# Fitting a minibinder to a tetracycline repressor-like domain

Target sequence: MGIDPLRGCPFQNLSQEMSGLDEDFQSYFATLFGRWRGAIAAALAKGQANGTVRKDIDPECVATLVVASHQGVVSMIKATQDKNVGHAAATAFFDYLESLRP

Starting design, an 85-residue minibinder: MSKEEELTKEFFKILEKVLDEFERQVEKGDGDYINLISNLSAAFFLYIKVFVLGSIPIEKGIEILKELLEGIKKDEKVVELVLNN

A model of the two together, with the target as the first chain:
Amino acid sequence: MGIDPLRGCPFQNLSQEMSGLDEDFQSYFATLFGRWRGAIAAALAKGQANGTVRKDIDPECVATLVVASHQGVVSMIKATQDKNVGHAAATAFFDYLESLRP
Amino acid sequence: MSKEEELTKEFFKILEKVLDEFERQVEKGDGDYINLISNLSAAFFLYIKVFVLGSIPIEKGIEILKELLEGIKKDEKVVELVLNN
Repeated sequence: MGIDPLRGCPFQNLSQEMSGLDEDFQSYFATLFGRWRGAIAAALAKGQANGTVRKDIDPECVATLVVASHQGVVSMIKATQDKNVGHAAATAFFDYLESLRP
Repeated sequence: MSKEEELTKEFFKILEKVLDEFERQVEKGDGDYINLISNLSAAFFLYIKVFVLGSIPIEKGIEILKELLEGIKKDEKVVELVLNN
């Protein structure tokens, strides 16, 4: 695959020159996604308290789904080599977020 | 460190600021949290466009990411910056 290492996925180590940097990126992203899930769960819970998020959802479950979906989009793009996966996922994802309003 | 590595590190440094600001806005307690989450997720989809798809040059990605950071600070939903690029 002729994916530009810097424009492709430095975190999946598609290039030998990115091997050591890929390891650092993998560790960084594991930490980042943990923070993202926690921050999103907190935001959803506070949104329930201030009336901007519907109360019939579980903030921890939804936050987990959000992070899992983000990882799933990357995996699907790499597996299929299909750029349209990213656009379709983004469109559906932002529609889903709007569905979380009361 | 190569130019590409420098720009990559700059991108992720700003991405960390986006998350820091998101967390600050959540602690403040008076935001539209769907807008805030949307802007945070837009930063992730921007990462996809720059690093996974290669459809946005990293310099442009950095510019857009700074605008996403400002959107979070202002509690303004600006996801179209990512969807339309």

The target is a tetracycline repressor-like C-terminal domain-containing protein from Pseudomonadota. Its site is mostly helical, with a hydrophobic surface that includes Trp36, Ile40, Ala43, Val74, Phe93 and Phe94, alongside polar His70 and charged Arg35, Glu98 and Arg101. The binder meets it mainly through helices 1 and 2.

Every structure and binding outcome here comes from computation rather than measurement. All mutations are in the binder, and each trial is compared with the running best, initially the starting design.

## The far end of helix 2 and the Trp36 region

Q: Binder Leu53, at the end of helix 2, rests on target Ile77 and Lys83, while loop residue Gly54 has no steady contact. Is p.Leu53Ser + p.Gly54Glu worth synthesizing for tighter binding?

A: Probably not; predicted binding looks unchanged. Ser53 keeps both neighbors, and Glu54 finds no lasting partner. A large hydrophobic side chain seems unnecessary at 53.

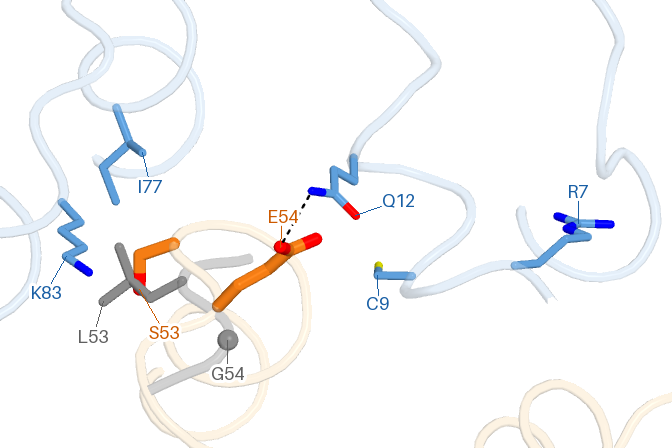
The p.Leu53Ser + p.Gly54Glu mutations with target Ile77 and Lys83, showing old side chains in gray, new ones in orange and target residues in blue. Dashes in these pictures mark polar contacts in a single prediction; only those that persist from model to model count as bonds in the text.

Q: Binder Leu19, in helix 1, lies against target Arg35 and Trp36, and loop residue Pro57 has no steady contact. Is p.Leu19Tyr + p.Pro57Gly predicted to be better, worse or equivalent?

A: Equivalent. Tyr19 keeps those partners, reaches target Ala39 and hydrogen-bonds to the Arg35 backbone, while Gly57 stays unengaged. Binder Phe22, Val26 and Ser41 lose some packing, which may offset the gain.

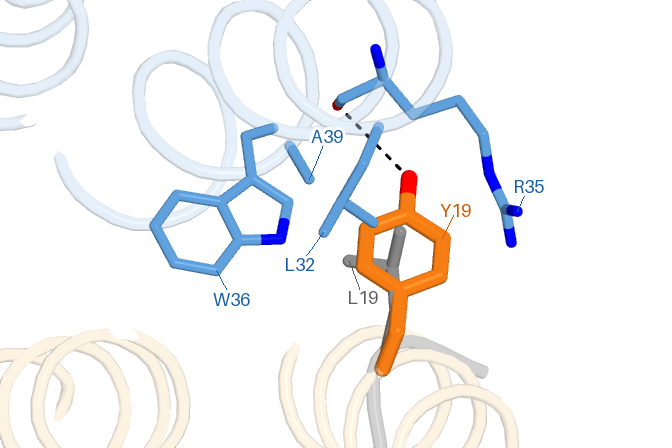
The p.Leu19Tyr mutation with target Arg35, Trp36 and Ala39.

Q: Binder Phe44, in helix 2, touches target Phe33, Trp36 and His70; Leu83, in helix 4, touches target Ala90 and Phe94. Is p.Phe44Ile + p.Leu83Met predicted to improve on the running best?

A: No, it is roughly equal. The smaller Ile44 loses target Phe33, while the longer Met83 adds target Thr91. Both remain hydrophobic, which probably preserves the essential packing.

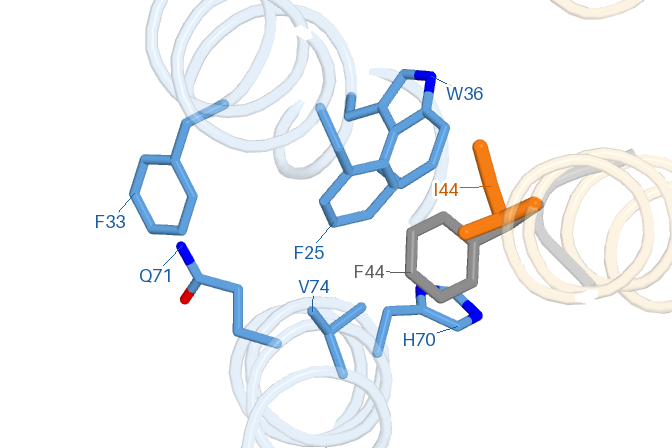
The p.Phe44Ile mutation with target Phe33, Trp36 and His70.

Q: Binder Gly54, just beyond helix 2, has no steady partner. Is p.Gly54Gln predicted to bind more strongly than the running best?

A: No, it is equivalent. Like glutamate, glutamine forms no lasting contact here, so this loop position probably contributes little.

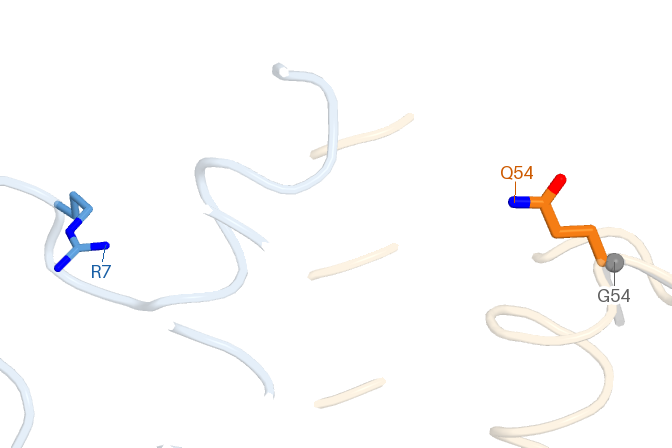
The p.Gly54Gln mutation with target Arg7.

## The two ends of helix 2

Q: Binder Tyr33, at the start of helix 2, lies against target Ala43, Lys46, Gly47 and Asn50. What is the predicted verdict on p.Tyr33Ile?

A: Beneficial, and it becomes the running best. Ile33 keeps target Ala43 and Gly47, trading Lys46 and Asn50 for Val53. Along helix 1, binder Lys9 gains target Phe25, and Leu15 and Glu16 gain target Leu32, although Val26 loses target Ala42 and its backbone hydrogen bond to Lys46. Removing the bulky ring may let the binder settle more comfortably against the target helix.

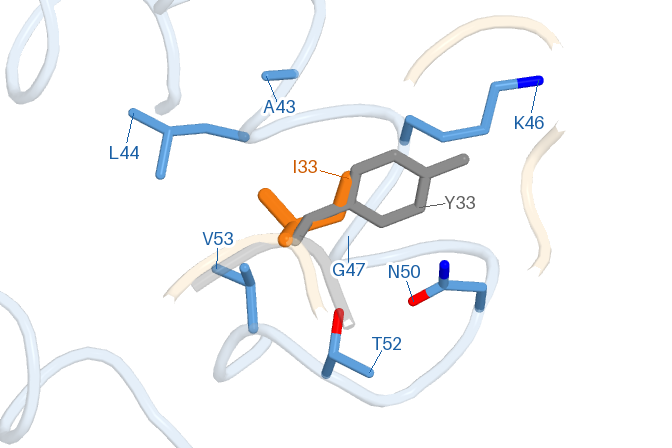
The p.Tyr33Ile mutation with target Ala43, Lys46, Gly47, Asn50 and Val53.

Q: Binder Ile33 touches target Ala43, Gly47 and Val53, and Val52, at the other end of helix 2, now touches target Lys78. Is p.Ile33Met + p.Val52Ile predicted to retain less affinity than the running best?

A: No, it is predicted to hold more, and both mutations are carried forward. Met33 keeps target Ala43 and Gly47, exchanges Val53 for Lys46 and makes a backbone hydrogen bond to Thr52. Binder Ile52 adds target Val74. An unbranched chain at 33 may allow that hydrogen bond, and an extra carbon at 52 may improve packing, but this trial cannot divide the credit.

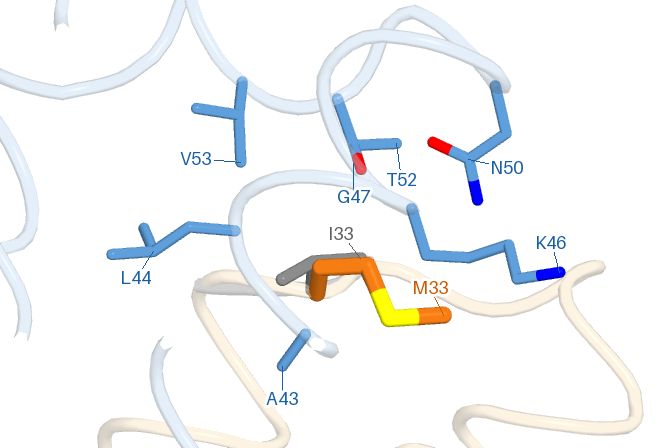
The p.Ile33Met mutation with target Ala43, Lys46, Gly47 and Thr52.

## Helix 1 and the face of helix 2

Q: Binder Lys9, in helix 1, rests on target Phe25. Is p.Lys9Phe worth making for tighter binding?

A: Probably not; predicted binding stays about the same. Phe9 meets the same ring. Lysine's hydrocarbon stem may already supply what this contact needs.

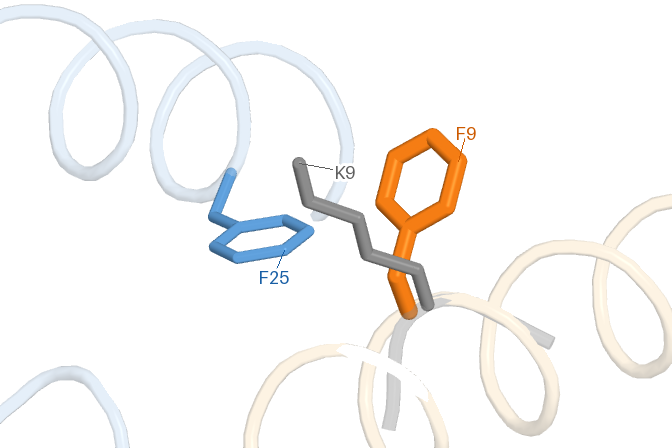
The p.Lys9Phe mutation with target Phe25.

Q: Binder Leu19 now touches target Leu32 and Arg35, and binder Phe44 touches target Trp36, His70 and Val74. How does p.Leu19Lys + p.Phe44Ile compare: better, worse or equivalent?

A: Equivalent in the prediction. Lys19 shifts to target Trp36, and Ile44 trades target Val74 for Phe29 and Phe33. Binder Leu15 and Glu16 lose contacts while Ser41, Ile48 and Ile52 gain some, so packing seems redistributed without a net benefit.

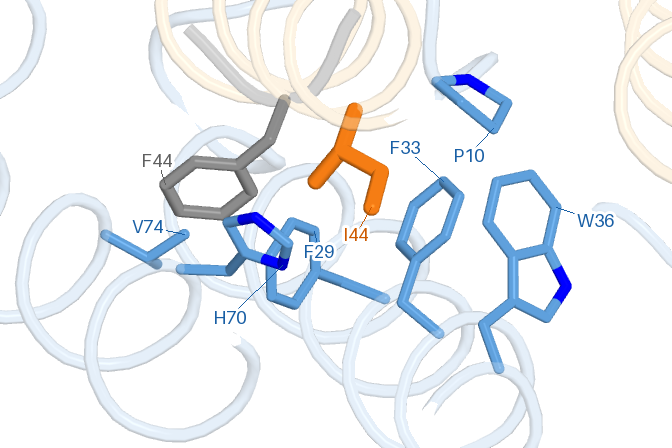
The p.Phe44Ile mutation with target Phe29, Phe33, Trp36, His70 and Val74.

Q: Binder Met33 lies on target Ala43, Lys46 and Gly47, with a backbone hydrogen bond to Thr52. Binder Phe45, midway along helix 2, meets target His70, Val73, Ala90, Phe93 and Phe94. Would p.Met33Ser + p.Phe45Tyr be a predicted improvement?

A: No, it comes out roughly level. Ser33 keeps the Thr52 bond and hydrogen-bonds to the backbone of target Ala43 and Gly47, perhaps replacing methionine's packing. Tyr45 loses only target His70. Position 33 apparently need not be hydrophobic.

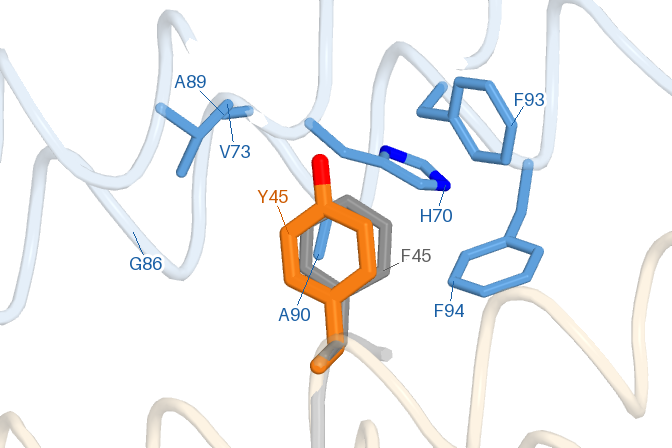
The p.Phe45Tyr mutation with target His70, Val73, Ala90, Phe93 and Phe94.

Q: Binder Leu53 sits against target Ile77 and Lys83. Is p.Leu53Phe a stronger binder in the prediction?

A: No, an equivalent one. Phe53 touches only Ile77, suggesting that there is no pocket here to reward a larger side chain.

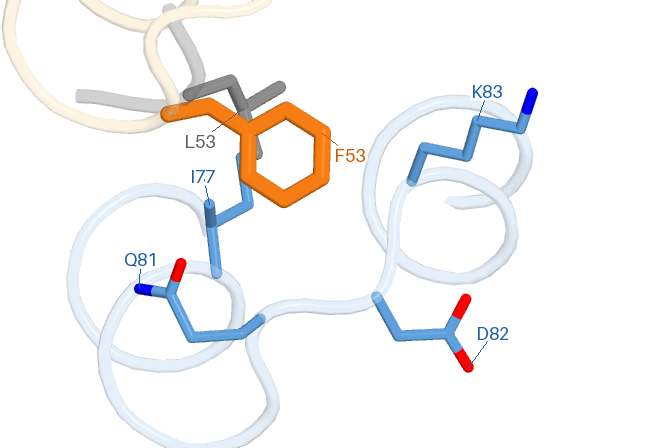
The p.Leu53Phe mutation with target Ile77 and Lys83.

Q: In helix 2, binder Ser38 touches target Phe94, and Ser41 hydrogen-bonds to target His70 while resting on Phe93 and Phe94. What is the computed verdict on p.Ser38Gly + p.Ser41Gln?

A: Neutral. Gly38 only grazes target Phe94 and Leu97. Gln41 hydrogen-bonds to target Trp36 as well as His70 and lies against Ile40 and Phe93. Its longer reach may be balanced by reduced packing on Phe94 and glycine's poor helix propensity.

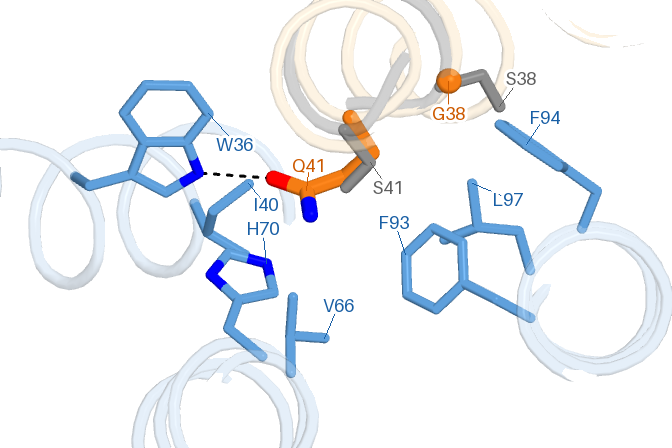
The p.Ser38Gly + p.Ser41Gln mutations with target Trp36, Ile40, His70, Phe93 and Phe94.

## The Ala43 helix and the Ile77 edge

Q: Binder Glu27, late in helix 1, only brushes target Lys46. Is p.Glu27Arg expected to retain less affinity than the running best?

A: No, the predicted affinity is about the same. Arg27 is just as loosely associated with Lys46, probably too loosely for the charge reversal to matter.

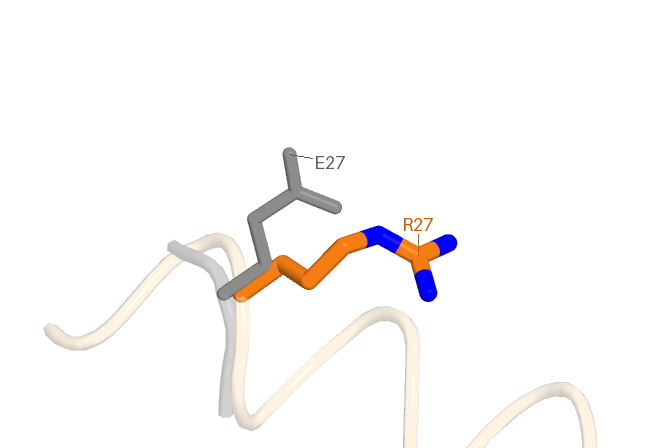
The p.Glu27Arg mutation, with no target residue near enough to be drawn.

Q: Binder Ile37, in helix 2, touches target Ala43, Leu44 and Leu97, and binder Leu83 touches target Ala90 and Phe94. Does p.Ile37Met + p.Leu83Met merit synthesis for tighter binding?

A: Probably not; the prediction looks unchanged. Met37 trades target Leu97 for Ile40, and Met83 adds target His87 and Thr91. Small losses elsewhere may cancel this wider reach.

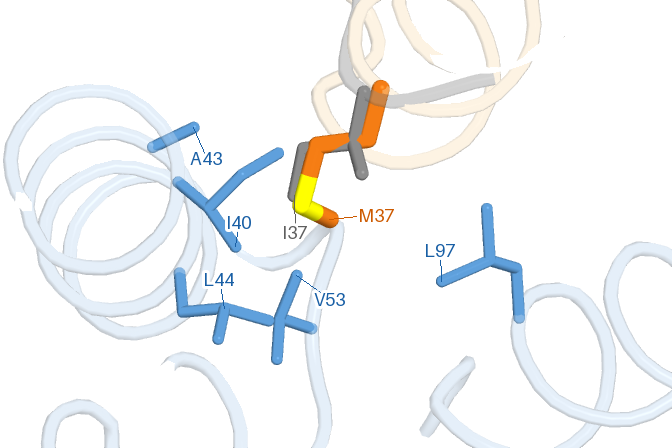
The p.Ile37Met mutation with target Ile40, Ala43, Leu44 and Leu97.

Q: Binder Ile52 touches target Val74 and Lys78, while Lys66, in helix 3, has no steady contact. Is p.Ile52Val + p.Lys66Glu modelled as better, worse or equivalent?

A: Equivalent. Val52 gives up target Val74, and Glu66 finds no partner. This suggests that the earlier paired gain owes more to Met33 than to Ile52, though the accompanying mutation at 66 leaves some doubt.

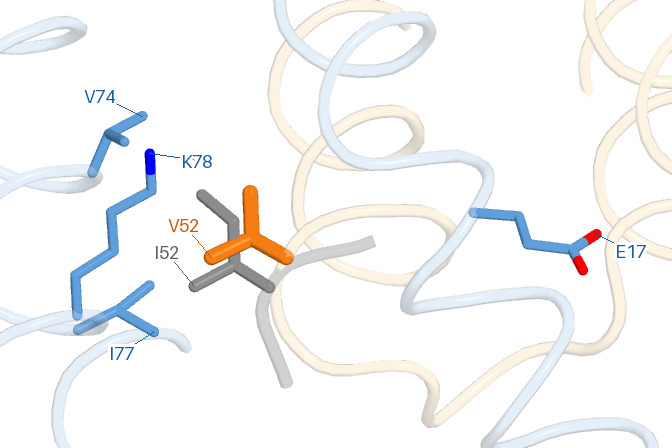
The p.Ile52Val mutation with target Val74, Ile77 and Lys78.

Q: In helix 1, binder Lys9 touches target Phe25, and Phe22 touches target Ala39 and Ala43. Is p.Lys9Tyr + p.Phe22Leu predicted to be an improvement?

A: No, it is roughly equal. Tyr9 stays on Phe25, as phenylalanine does, and Leu22 keeps only Ala39. Leucine may cover enough of this alanine surface to make a ring unnecessary.

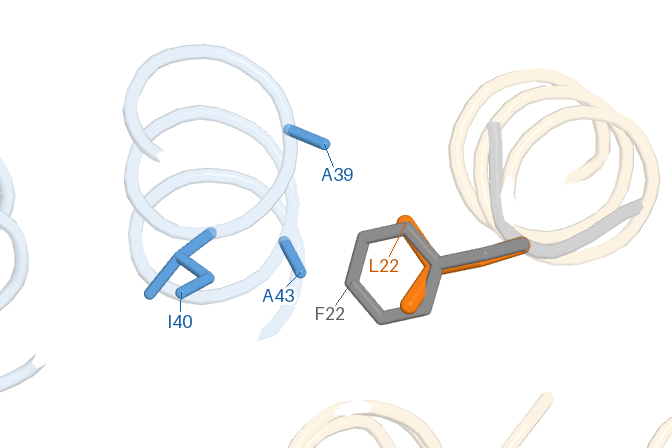
The p.Phe22Leu mutation with target Ala39, Ile40 and Ala43.

Q: Binder Leu53 contacts target Ile77 and Lys83, and Leu69, in helix 3, has no steady contact. Is p.Leu53Glu + p.Leu69Lys predicted to bind more strongly?

A: No, it is equivalent. Glu53 keeps both neighbors without forming a salt bridge to Lys83, and Lys69 stays unengaged. Binder Lys9 and Glu16 gain salt bridges to target Asp22 and Arg35, while Ser41 and Phe44 lose some packing, so these shifts may cancel.

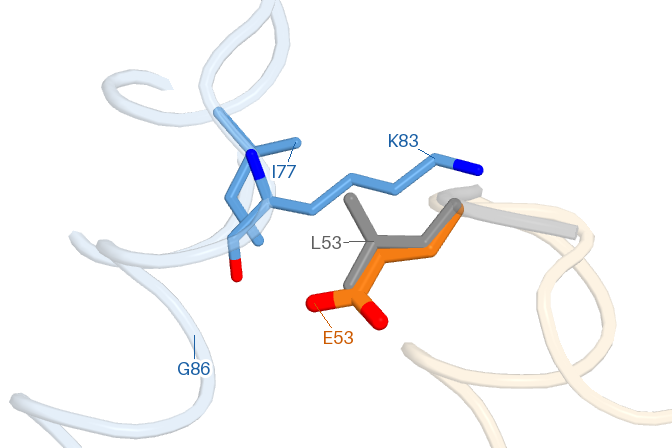
The p.Leu53Glu mutation with target Ile77 and Lys83.

## The whole interface

The overall best design carries p.Tyr33Met + p.Val52Ile relative to the start. It is predicted to bind better than the starting design, and its modelled interface is confident.

Final sequence: MSKEEELTKEFFKILEKVLDEFERQVEKGDGDMINLISNLSAAFFLYIKVFILGSIPIEKGIEILKELLEGIKKDEKVVELVLNN

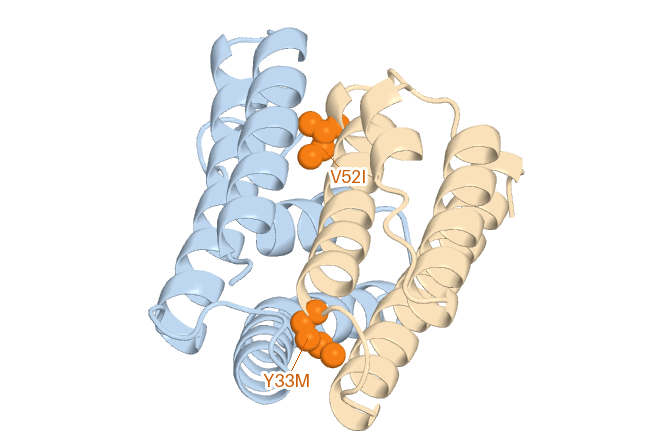
The final complex, with the target in pale blue, the binder in pale orange and the side chains that differ from the start as orange spheres.

The predictions favor a binder whose helix 2 covers the target's hydrophobic surface. Binder Ile34, Ile37, Leu40, Phe44, Phe45 and Ile48 carry this packing, helped by Val79 and Leu83 on target Phe94. Methionine at 37 or 83, isoleucine at 44 and tyrosine at 45 are tolerated in the combinations tried. At 41, polar serine or glutamine can hydrogen-bond to target His70.

Around that core, binder Asp20 and Glu23 pair with target Arg35, binder Asp32 with target Arg101, and binder Lys77 with target Glu98. These charges look complementary, but the trials leave them untested.

The clearest preference is at binder position 33, facing target Ala43 and Gly47. The predictions favor a non-aromatic side chain there, with methionine in the best design and serine comparable when paired with Tyr45. Tyrosine at 33 is the choice to avoid. Valine or isoleucine serves at 52, while added bulk at 9, 53 or 54 and charge reversal at 27 bring no predicted benefit.